An antibody approaching this site on the trafficking protein particle complex subunit from Apocrita faces a mixed chemical problem. Helices present acidic and basic side chains close together, while the neighbouring loops intersperse hydrophobic residues with polar groups and exposed backbone. The binder, an antibody Fv, has to accommodate both surfaces at once.

Target sequence: MTIHNLYIFSKTGTLLYYAEWNRLNKSGITKEEEAKLMYGMLFSIKSFVSKISPLDPKEGFLYYKTSKYTLHYFETPSGLKFVLNTDNASQNARELLQQLYREVYLEYVVKNPLCQLNEPIQSELFKMKVDELFKKSPLFLSRSL

Starting Fv: VH: QVQLQESGPGLVKPSETLSLTCTVSGFISETTNWHWVRQAPGKGLEWLGVIGYRGLTVYNTPFTSRLTISVDTSKNQFSLKLSSVTAADTAVYYCARNTPDDDPHWGQGTLVTVSS VL: EIVLTQSPDFQSVTPKEKVTITCRASQSVNKNLHWYQQKPDQSPKLLIKHASTLASGIPSRFSGSGSGTDFTLTINSLEAEDAATYYCQQSGFTPLTFGQGTKLEIK

Modelled complex:
Amino acid sequence: MTIHNLYIFSKTGTLLYYAEWNRLNKSGITKEEEAKLMYGMLFSIKSFVSKISPLDPKEGFLYYKTSKYTLHYFETPSGLKFVLNTDNASQNARELLQQLYREVYLEYVVKNPLCQLNEPIQSELFKMKVDELFKKSPLFLSRSL
Amino acid sequence: QVQLQESGPGLVKPSETLSLTCTVSGFISETTNWHWVRQAPGKGLEWLGVIGYRGLTVYNTPFTSRLTISVDTSKNQFSLKLSSVTAADTAVYYCARNTPDDDPHWGQGTLVTVSS
Amino acid sequence: EIVLTQSPDFQSVTPKEKVTITCRASQSVNKNLHWYQQKPDQSPKLLIKHASTLASGIPSRFSGSGSGTDFTLTINSLEAEDAATYYCQQSGFTPLTFGQGTKLEIK
Repeated sequence: MTIHNLYIFSKTGTLLYYAEWNRLNKSGITKEEEAKLMYGMLFSIKSFVSKISPLDPKEGFLYYKTSKYTLHYFETPSGLKFVLNTDNASQNARELLQQLYREVYLEYVVKNPLCQLNEPIQSELFKMKVDELFKKSPLFLSRSL
Repeated sequence: QVQLQESGPGLVKPSETLSLTCTVSGFISETTNWHWVRQAPGKGLEWLGVIGYRGLTVYNTPFTSRLTISVDTSKNQFSLKLSSVTAADTAVYYCARNTPDDDPHWGQGTLVTVSS
Repeated sequence: EIVLTQSPDFQSVTPKEKVTITCRASQSVNKNLHWYQQKPDQSPKLLIKHASTLASGIPSRFSGSGSGTDFTLTINSLEAEDAATYYCQQSGFTPLTFGQGTKLEIK
């Protein structure tokens, strides 16, 4: 419930993977159009942070927060980009994205000889492992306390 | 068998930071989530937040600016810090854990009083 | 935030009678609604998970029903040891929230 959706982009902006667990507002545009807008917004924010931020430009873009949700951002050295939208109660969601990269992407995409890098990920095993990782996290509510 | 024990000062002065530790005996897995819940005297239960095994947190909205929950898995401990406390923060504080497969375990609770 | 409203706030009940406590959510939580029992100076104890599943070690006189916004805890044939405060708790949305509680006394 606290996790809304996930985007994974290649370094060039190709949408490699999308998942949605809770989304209250539908955009009314195609997924491809939505992904292009998301990537364009990220590019603009990164440029703003690196060039005109009065604070620490060295660290780059980590997240932004609205009155309703938080967008968390993680980029690998190779330029792979992970975007996770959550509600505003979440903290340290960047660690979940780093875990996704190390434990799922590397294991089930990079090490999979049937997967082409920088192309949309269609592996059902990858989809299952992403879902498992997110469902075990405190961001995914479904358990009694 | 899992057991949880809260520890920390029972008295905290207004405007200071309330700090509690929960010590866990028993097995801890990567699917374990650690919660803090409080109950003001004579009042109901209030969820404060949760931390996962690797440090990911979710906080209740009124506490997002004052609350820090952390975990030290090497010591089987997780902790709560609540800054800028007032008398309204006087409560019994419980730690609790859950996993996908097991019913939750609760600590016995510790009373923290905020008073001059 | 999901508000859980319990009814009644307080009930005094004769032993061996049937007791019904309700919980209403401000929006649907599907089956992510749980029931707790709390006796004085004790930690909450899980009774029912996911609307209707009995927790480990809980007597069969306790049962739960409902889905979405309307939920019911039922105690068939009340026993003296059931005097406690009962809370519903939802886990469908952040923040996790509890109902205001229902205090149950034995007359």

The prefixes H: and L: mark the binder's heavy and light chains, and residues without a prefix belong to the target. Numbering runs sequentially along each chain and follows no antibody convention. All structures and binding outcomes here are computational predictions, and none has been measured. Each round modifies the working design, the best variant up to that point.

## Round 1: H:P100L

Computed binding goes up sharply with H:P100L in CDR-H3, and this variant becomes the working design. Proline rests against Arg143 alone, whereas leucine also reaches Lys135, and H:Glu30 gains packing against Lys136. Leucine plausibly suits the aliphatic stems of these basic residues, although freeing the backbone from proline may also contribute.

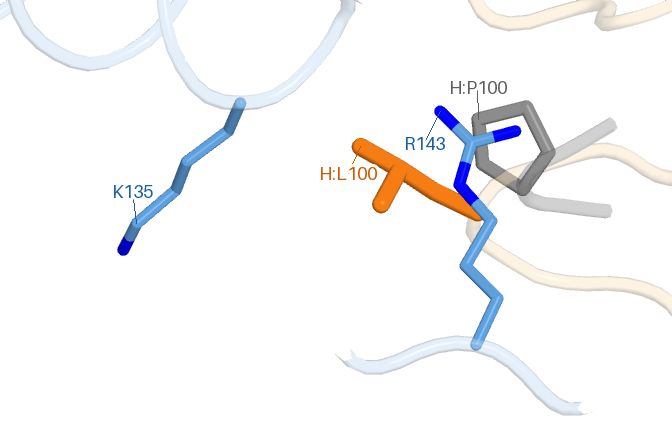
H:P100L beside Lys135 and Arg143, with the old side chain in gray, the new one in orange and target residues in blue. In every panel, a dashed line is a polar contact in that particular model; a bond that most other predictions lack is treated as absent in the text.

## Round 2: H:N33D/L:S91Y

The pair H:N33D/L:S91Y sends computed binding far down. In the working design, H:Asn33 of CDR-H1 lies against Pro138, and L:Ser91 of CDR-L3 hydrogen-bonds to the Arg143 backbone. The variant cannot be placed reliably on the target. A charge beside nonpolar Pro138 or crowding by the tyrosine could be responsible, but the two cannot be separated.

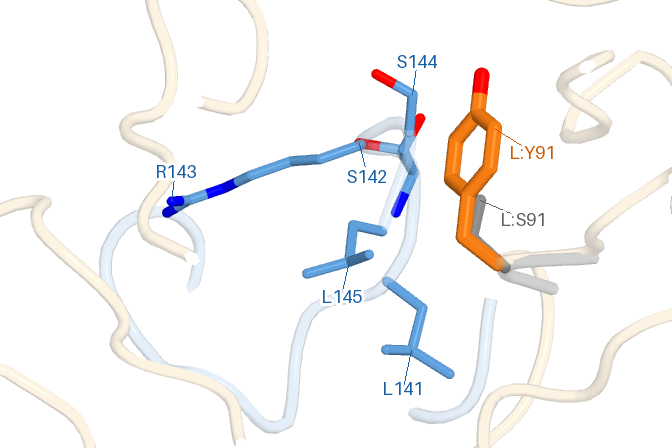
L:S91Y laid onto the earlier design's pose, with Leu141 through Leu145.

## Round 3: L:S91G

With L:S91G, computed binding is essentially unchanged, and the working design keeps serine. Glycine gives up the hydrogen bond to the Arg143 backbone and only grazes Leu141, which suggests that this bond contributes little overall.

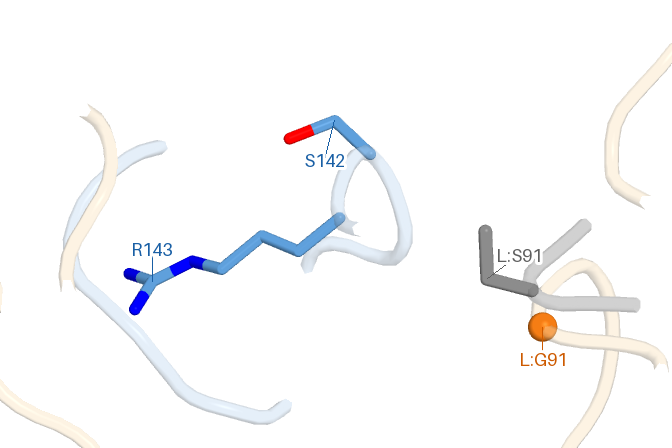
L:S91G near Ser142 and Arg143.

## Round 4: H:G52P

Computed binding goes down steeply for H:G52P in CDR-H2. The glycine sits in marginal contact with Pro138, and the proline variant yields no dependable complex. The loop may need the small size of glycine or the backbone angles it permits.

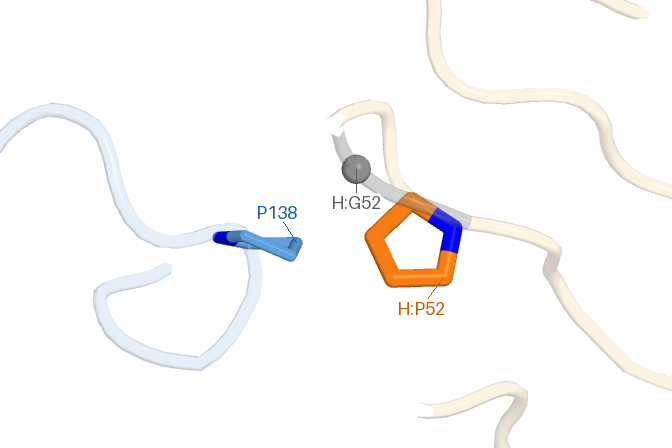
H:G52P next to Pro138.

## Round 5: H:V58F

The CDR-H2 replacement H:V58F lowers computed binding. Valine contacts Gln91 and Leu139, and phenylalanine keeps both while adding Ser90. Nearby, H:Arg54 gains a backbone hydrogen bond to Gln99, and H:Leu56 reaches Glu95. These added contacts do not explain the decline.

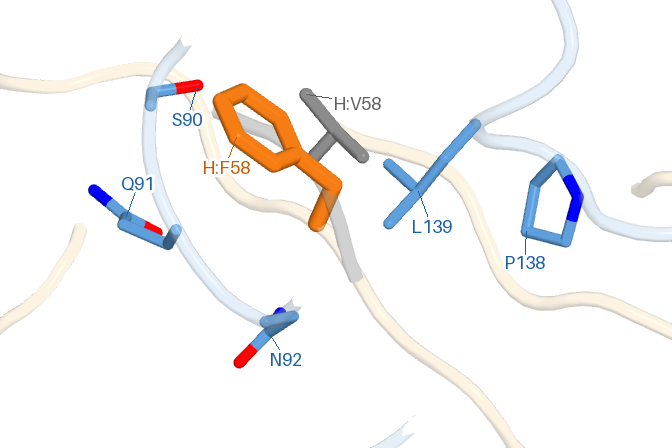
H:V58F with Ser90, Gln91, Asn92, Pro138 and Leu139.

## Round 6: H:T99P/H:P104N

Changing CDR-H3 by H:T99P/H:P104N brings computed binding down by a wide margin. Position H:99 only skims Arg143 with either residue. H:Asn104 retains proline's packing against Leu145 and adds hydrogen bonds to Ser144 and the Leu145 backbone. Elsewhere, H:Asn98 and L:Asn32 gain contacts, while H:Glu30 loses its packing against Lys136. Relocating a proline may cost more in loop conformation than the new bonds repay, though neither replacement is tested alone.

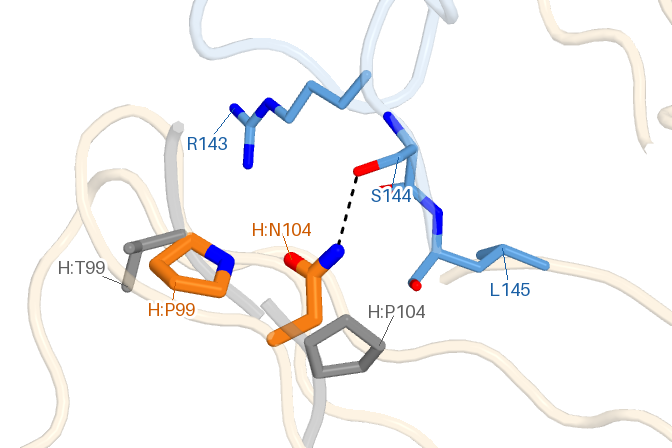
H:T99P/H:P104N with Arg143, Ser144 and Leu145.

## Round 7: H:G52R/L:F93Y

For H:G52R/L:F93Y, computed binding falls sharply. The original residues make only faint contacts, H:Gly52 with Pro138 and L:Phe93 of CDR-L3 with Thr2, Asp87 and Leu141. No trustworthy bound arrangement emerges for the variant. Round 4 makes the loss of glycine a likely cause, without clearing the tyrosine.

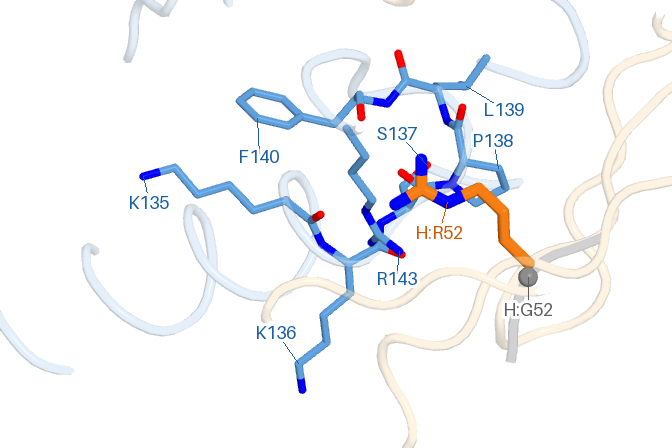
H:G52R superimposed on the earlier design's pose, with Lys135 through Phe140 and Arg143.

## Round 8: H:G52S

H:G52S takes computed binding far down. Serine is a modest substitute for the glycine bordering Pro138, yet the complex again cannot be modelled with confidence. Apparently even a small side chain conflicts with the space or backbone geometry here.

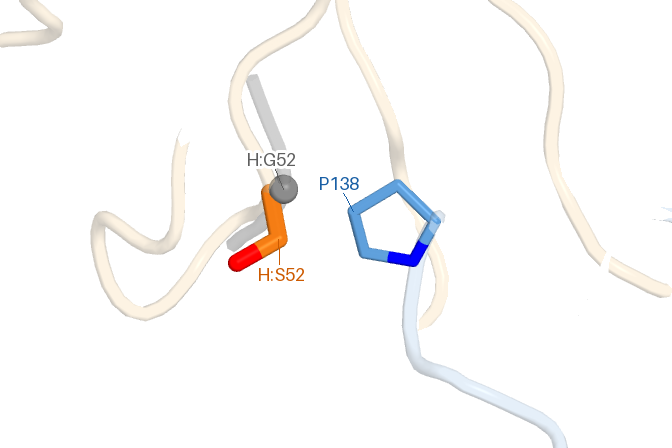
H:G52S beside Pro138.

## Round 9: H:R54Y

Computed binding goes down with H:R54Y in CDR-H2. Arginine lies along Gln99 and Glu103 and forms a salt bridge with the latter, despite the nearby positive charge of Lys136. Tyrosine retains only the Gln99 contact. The interaction with Glu103 seems to be worth more than relief from that repulsion.

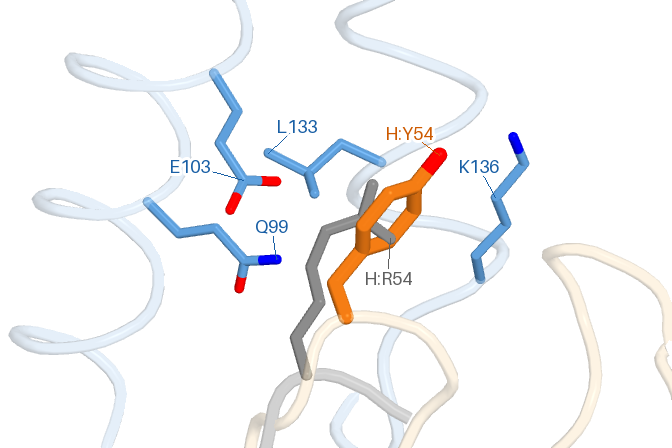
H:R54Y among Gln99, Glu103, Leu133 and Lys136.

## Round 10: H:G52I

H:G52I produces a large drop in computed binding. A branched side chain replaces the glycine that brushes Pro138, and no reliable placement results. Although hydrophobic groups often pair well with a proline ring, this position probably has no room for one.

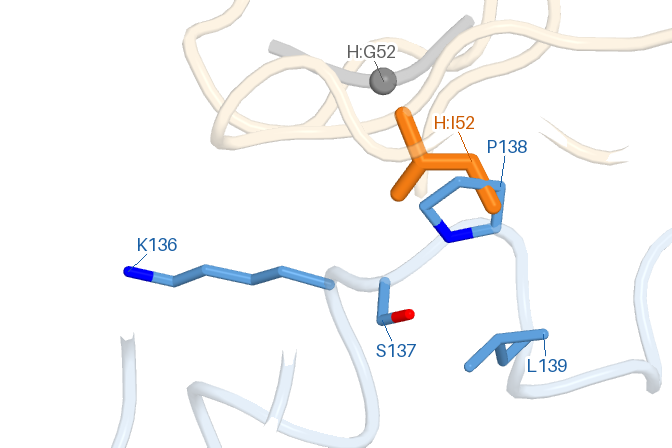
H:G52I overlaid on the earlier design's pose, with Lys136 through Leu139.

## Round 11: H:T57A/H:L100G

Under H:T57A/H:L100G, computed binding goes down heavily. H:Thr57 in CDR-H2 hydrogen-bonds to Asn92 through both backbone and side chain, whereas alanine merely grazes Gln91. Glycine at H:100 trades leucine's packing against Lys135 and Arg143 for a backbone hydrogen bond to Arg143. Either loss could matter, and new contacts from H:Leu56 to Glu95 and from L:Tyr36 to Leu145 evidently do not compensate.

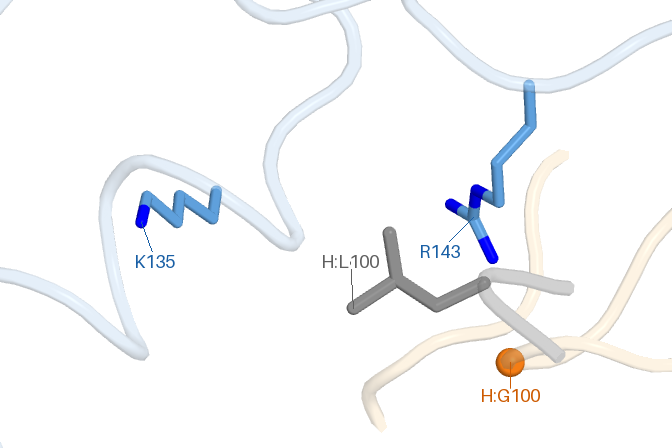
H:L100G with Lys135 and Arg143.

## Round 12: H:E30D/L:S91G

The combination H:E30D/L:S91G raises computed binding, and both replacements enter the working design. In CDR-H1, aspartate preserves glutamate's packing and salt bridge with Lys136 using a shorter side chain. L:Gly91 gives up the bond to the Arg143 backbone, leaving light contact with Leu141 and Arg143. Meanwhile, H:Arg54 gains a backbone hydrogen bond to Gln99 and loses packing against Glu103.

Because L:S91G alone is neutral in round 3, the gain probably comes from H:E30D or from the pairing. A less flexible acid may form the same salt bridge at a lower entropic cost.

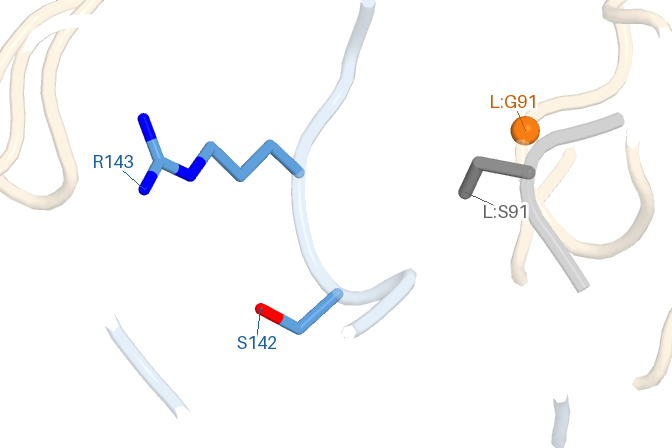
The L:S91G replacement of this pair, with Ser142 and Arg143.

## Round 13: H:Y59L/H:L100Y

Computed binding drops steeply with H:Y59L/H:L100Y. Leucine at H:59 in CDR-H2 keeps the backbone hydrogen bond to Gln91, but nearby H:Thr57 loses a hydrogen bond to Asn92. Tyrosine at H:100 contacts Lys135 and Arg143, where leucine in the current model meets only Arg143. Reaching Lys135 therefore does not guarantee a gain. The cost could lie in a disturbed CDR-H2, the bulkier ring or both.

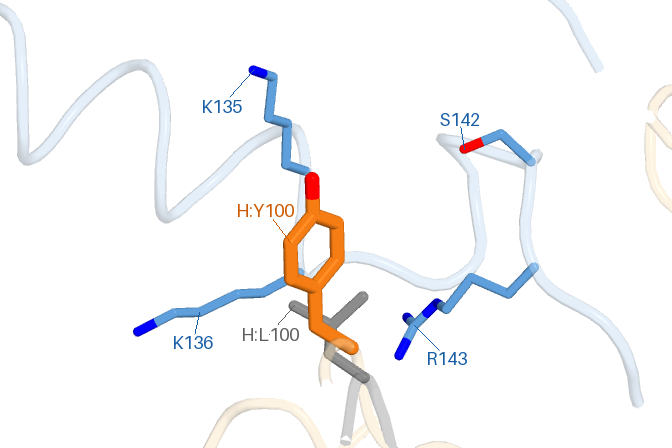
H:L100Y with Lys135, Lys136, Ser142 and Arg143.

## Round 14: H:A96S

At the base of CDR-H3, H:A96S drives computed binding far down. Both alanine and serine scarcely reach Leu145. H:Asn98 gains contacts with Arg143 and Ser144, while L:Thr94 loses its packing against Leu141. These shifts do not readily account for so large a decline, though a poorly accommodated hydroxyl is one possibility.

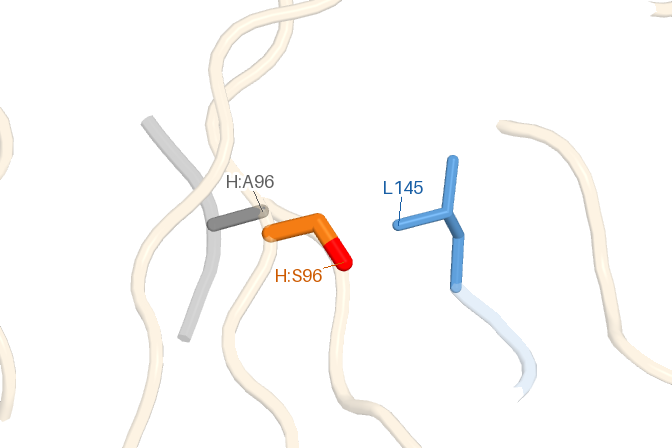
H:A96S near Leu145.

## Round 15: H:R54E

The charge reversal H:R54E lowers computed binding greatly. Arginine's salt bridge with Glu103 and its contacts with Gln99 and Leu133 disappear. Glutamate pairs with Lys136 instead but sits close to the negative Glu103, and H:Asp30 loses packing against Lys136. Together with the milder decline for tyrosine, this suggests that H:54 does best by complementing Glu103.

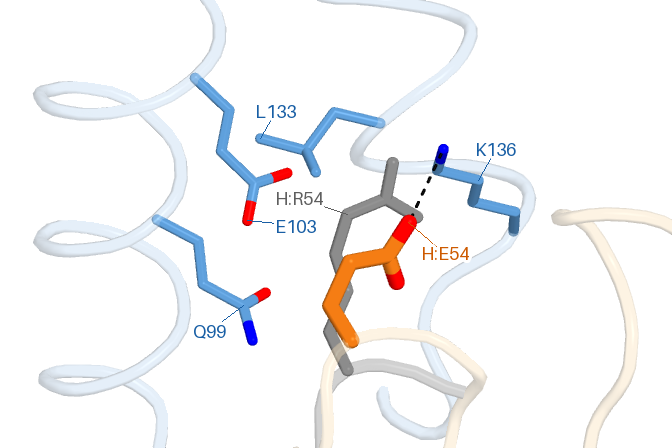
H:R54E with Gln99, Glu103, Leu133 and Lys136.

## Round 16: L:T94I

Computed binding goes up with L:T94I in CDR-L3, and the working design adopts it. Threonine contacts Leu141 alone, while isoleucine spans Met1, Ala89 and Leu141. In addition, H:Val58 gains packing against Leu139, and H:Asn98 gains a backbone hydrogen bond to Arg143. Isoleucine keeps threonine's branched shape but offers more nonpolar surface, which likely suits this hydrophobic cluster.

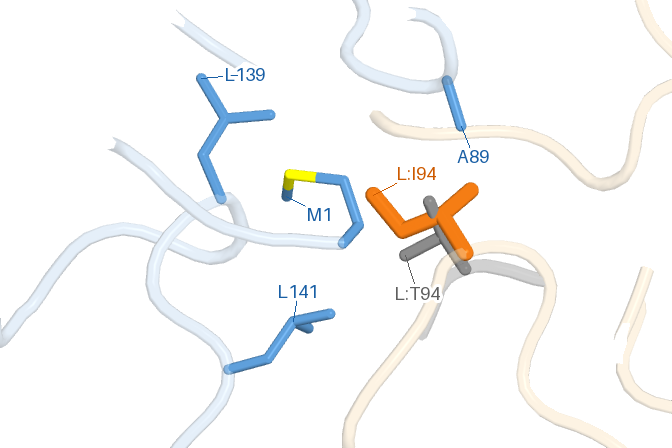
L:T94I with Met1, Ala89, Leu139 and Leu141.

## Round 17: H:G52L

With H:G52L, computed binding goes down sharply. Glycine's glancing contact with Pro138 gives way to a complex too uncertain to interpret. Proline, serine, isoleucine and leucine each have this effect alone, which points to a need for glycine itself.

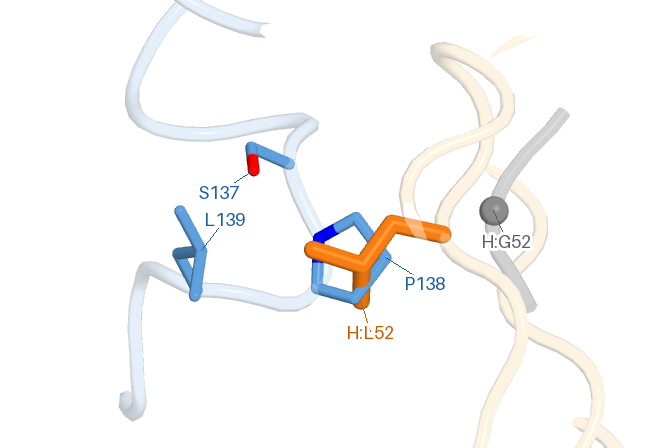
H:G52L placed on the earlier design's pose, with Ser137, Pro138 and Leu139.

## The resulting design

The best variant in the series carries H:E30D/H:P100L/L:S91G/L:T94I. Its computed binding is far above that of the starting Fv, and its interface is predicted with confidence.

Final Fv: VH: QVQLQESGPGLVKPSETLSLTCTVSGFISDTTNWHWVRQAPGKGLEWLGVIGYRGLTVYNTPFTSRLTISVDTSKNQFSLKLSSVTAADTAVYYCARNTLDDDPHWGQGTLVTVSS VL: EIVLTQSPDFQSVTPKEKVTITCRASQSVNKNLHWYQQKPDQSPKLLIKHASTLASGIPSRFSGSGSGTDFTLTINSLEAEDAATYYCQQGGFIPLTFGQGTKLEIK

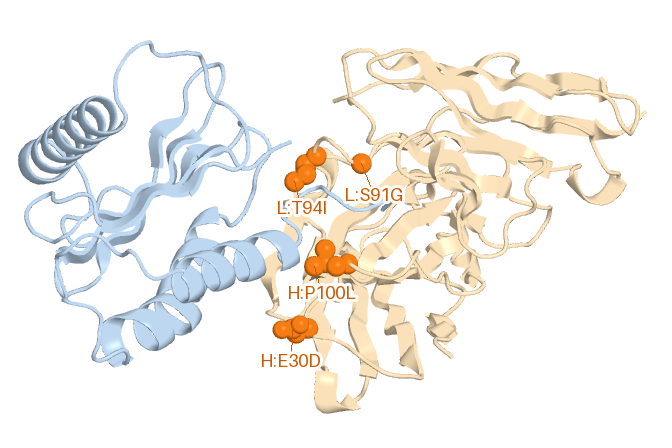
The whole final complex, with the target in pale blue, the binder in pale orange and side chains that differ from the start as orange spheres.

## What the target asks of a binder

At the charged helices, the predictions favor a short acid at H:30 facing Lys136 and arginine at H:54 facing Glu103. They also favor medium-sized aliphatic side chains, with leucine at H:100 against Lys135 and Arg143 and isoleucine at L:94 against Met1, Ala89 and Leu141. In the modelled interface, H:Leu56 covers a patch that includes Leu96, Pro138 and Leu139, and H:Thr57 hydrogen-bonds to Asn92. H:His35, H:Pro104, H:Trp106 and L:Leu96 surround Leu145.

The predictions further favor keeping glycine at H:52, alanine at H:96 and valine at H:58, while L:91 accepts serine or glycine. They argue against any side chain at H:52, an acid or tyrosine at H:54, phenylalanine at H:58 and serine at H:96. Extra contacts alone are a poor guide at this site, since several variants gain them while computed binding goes down.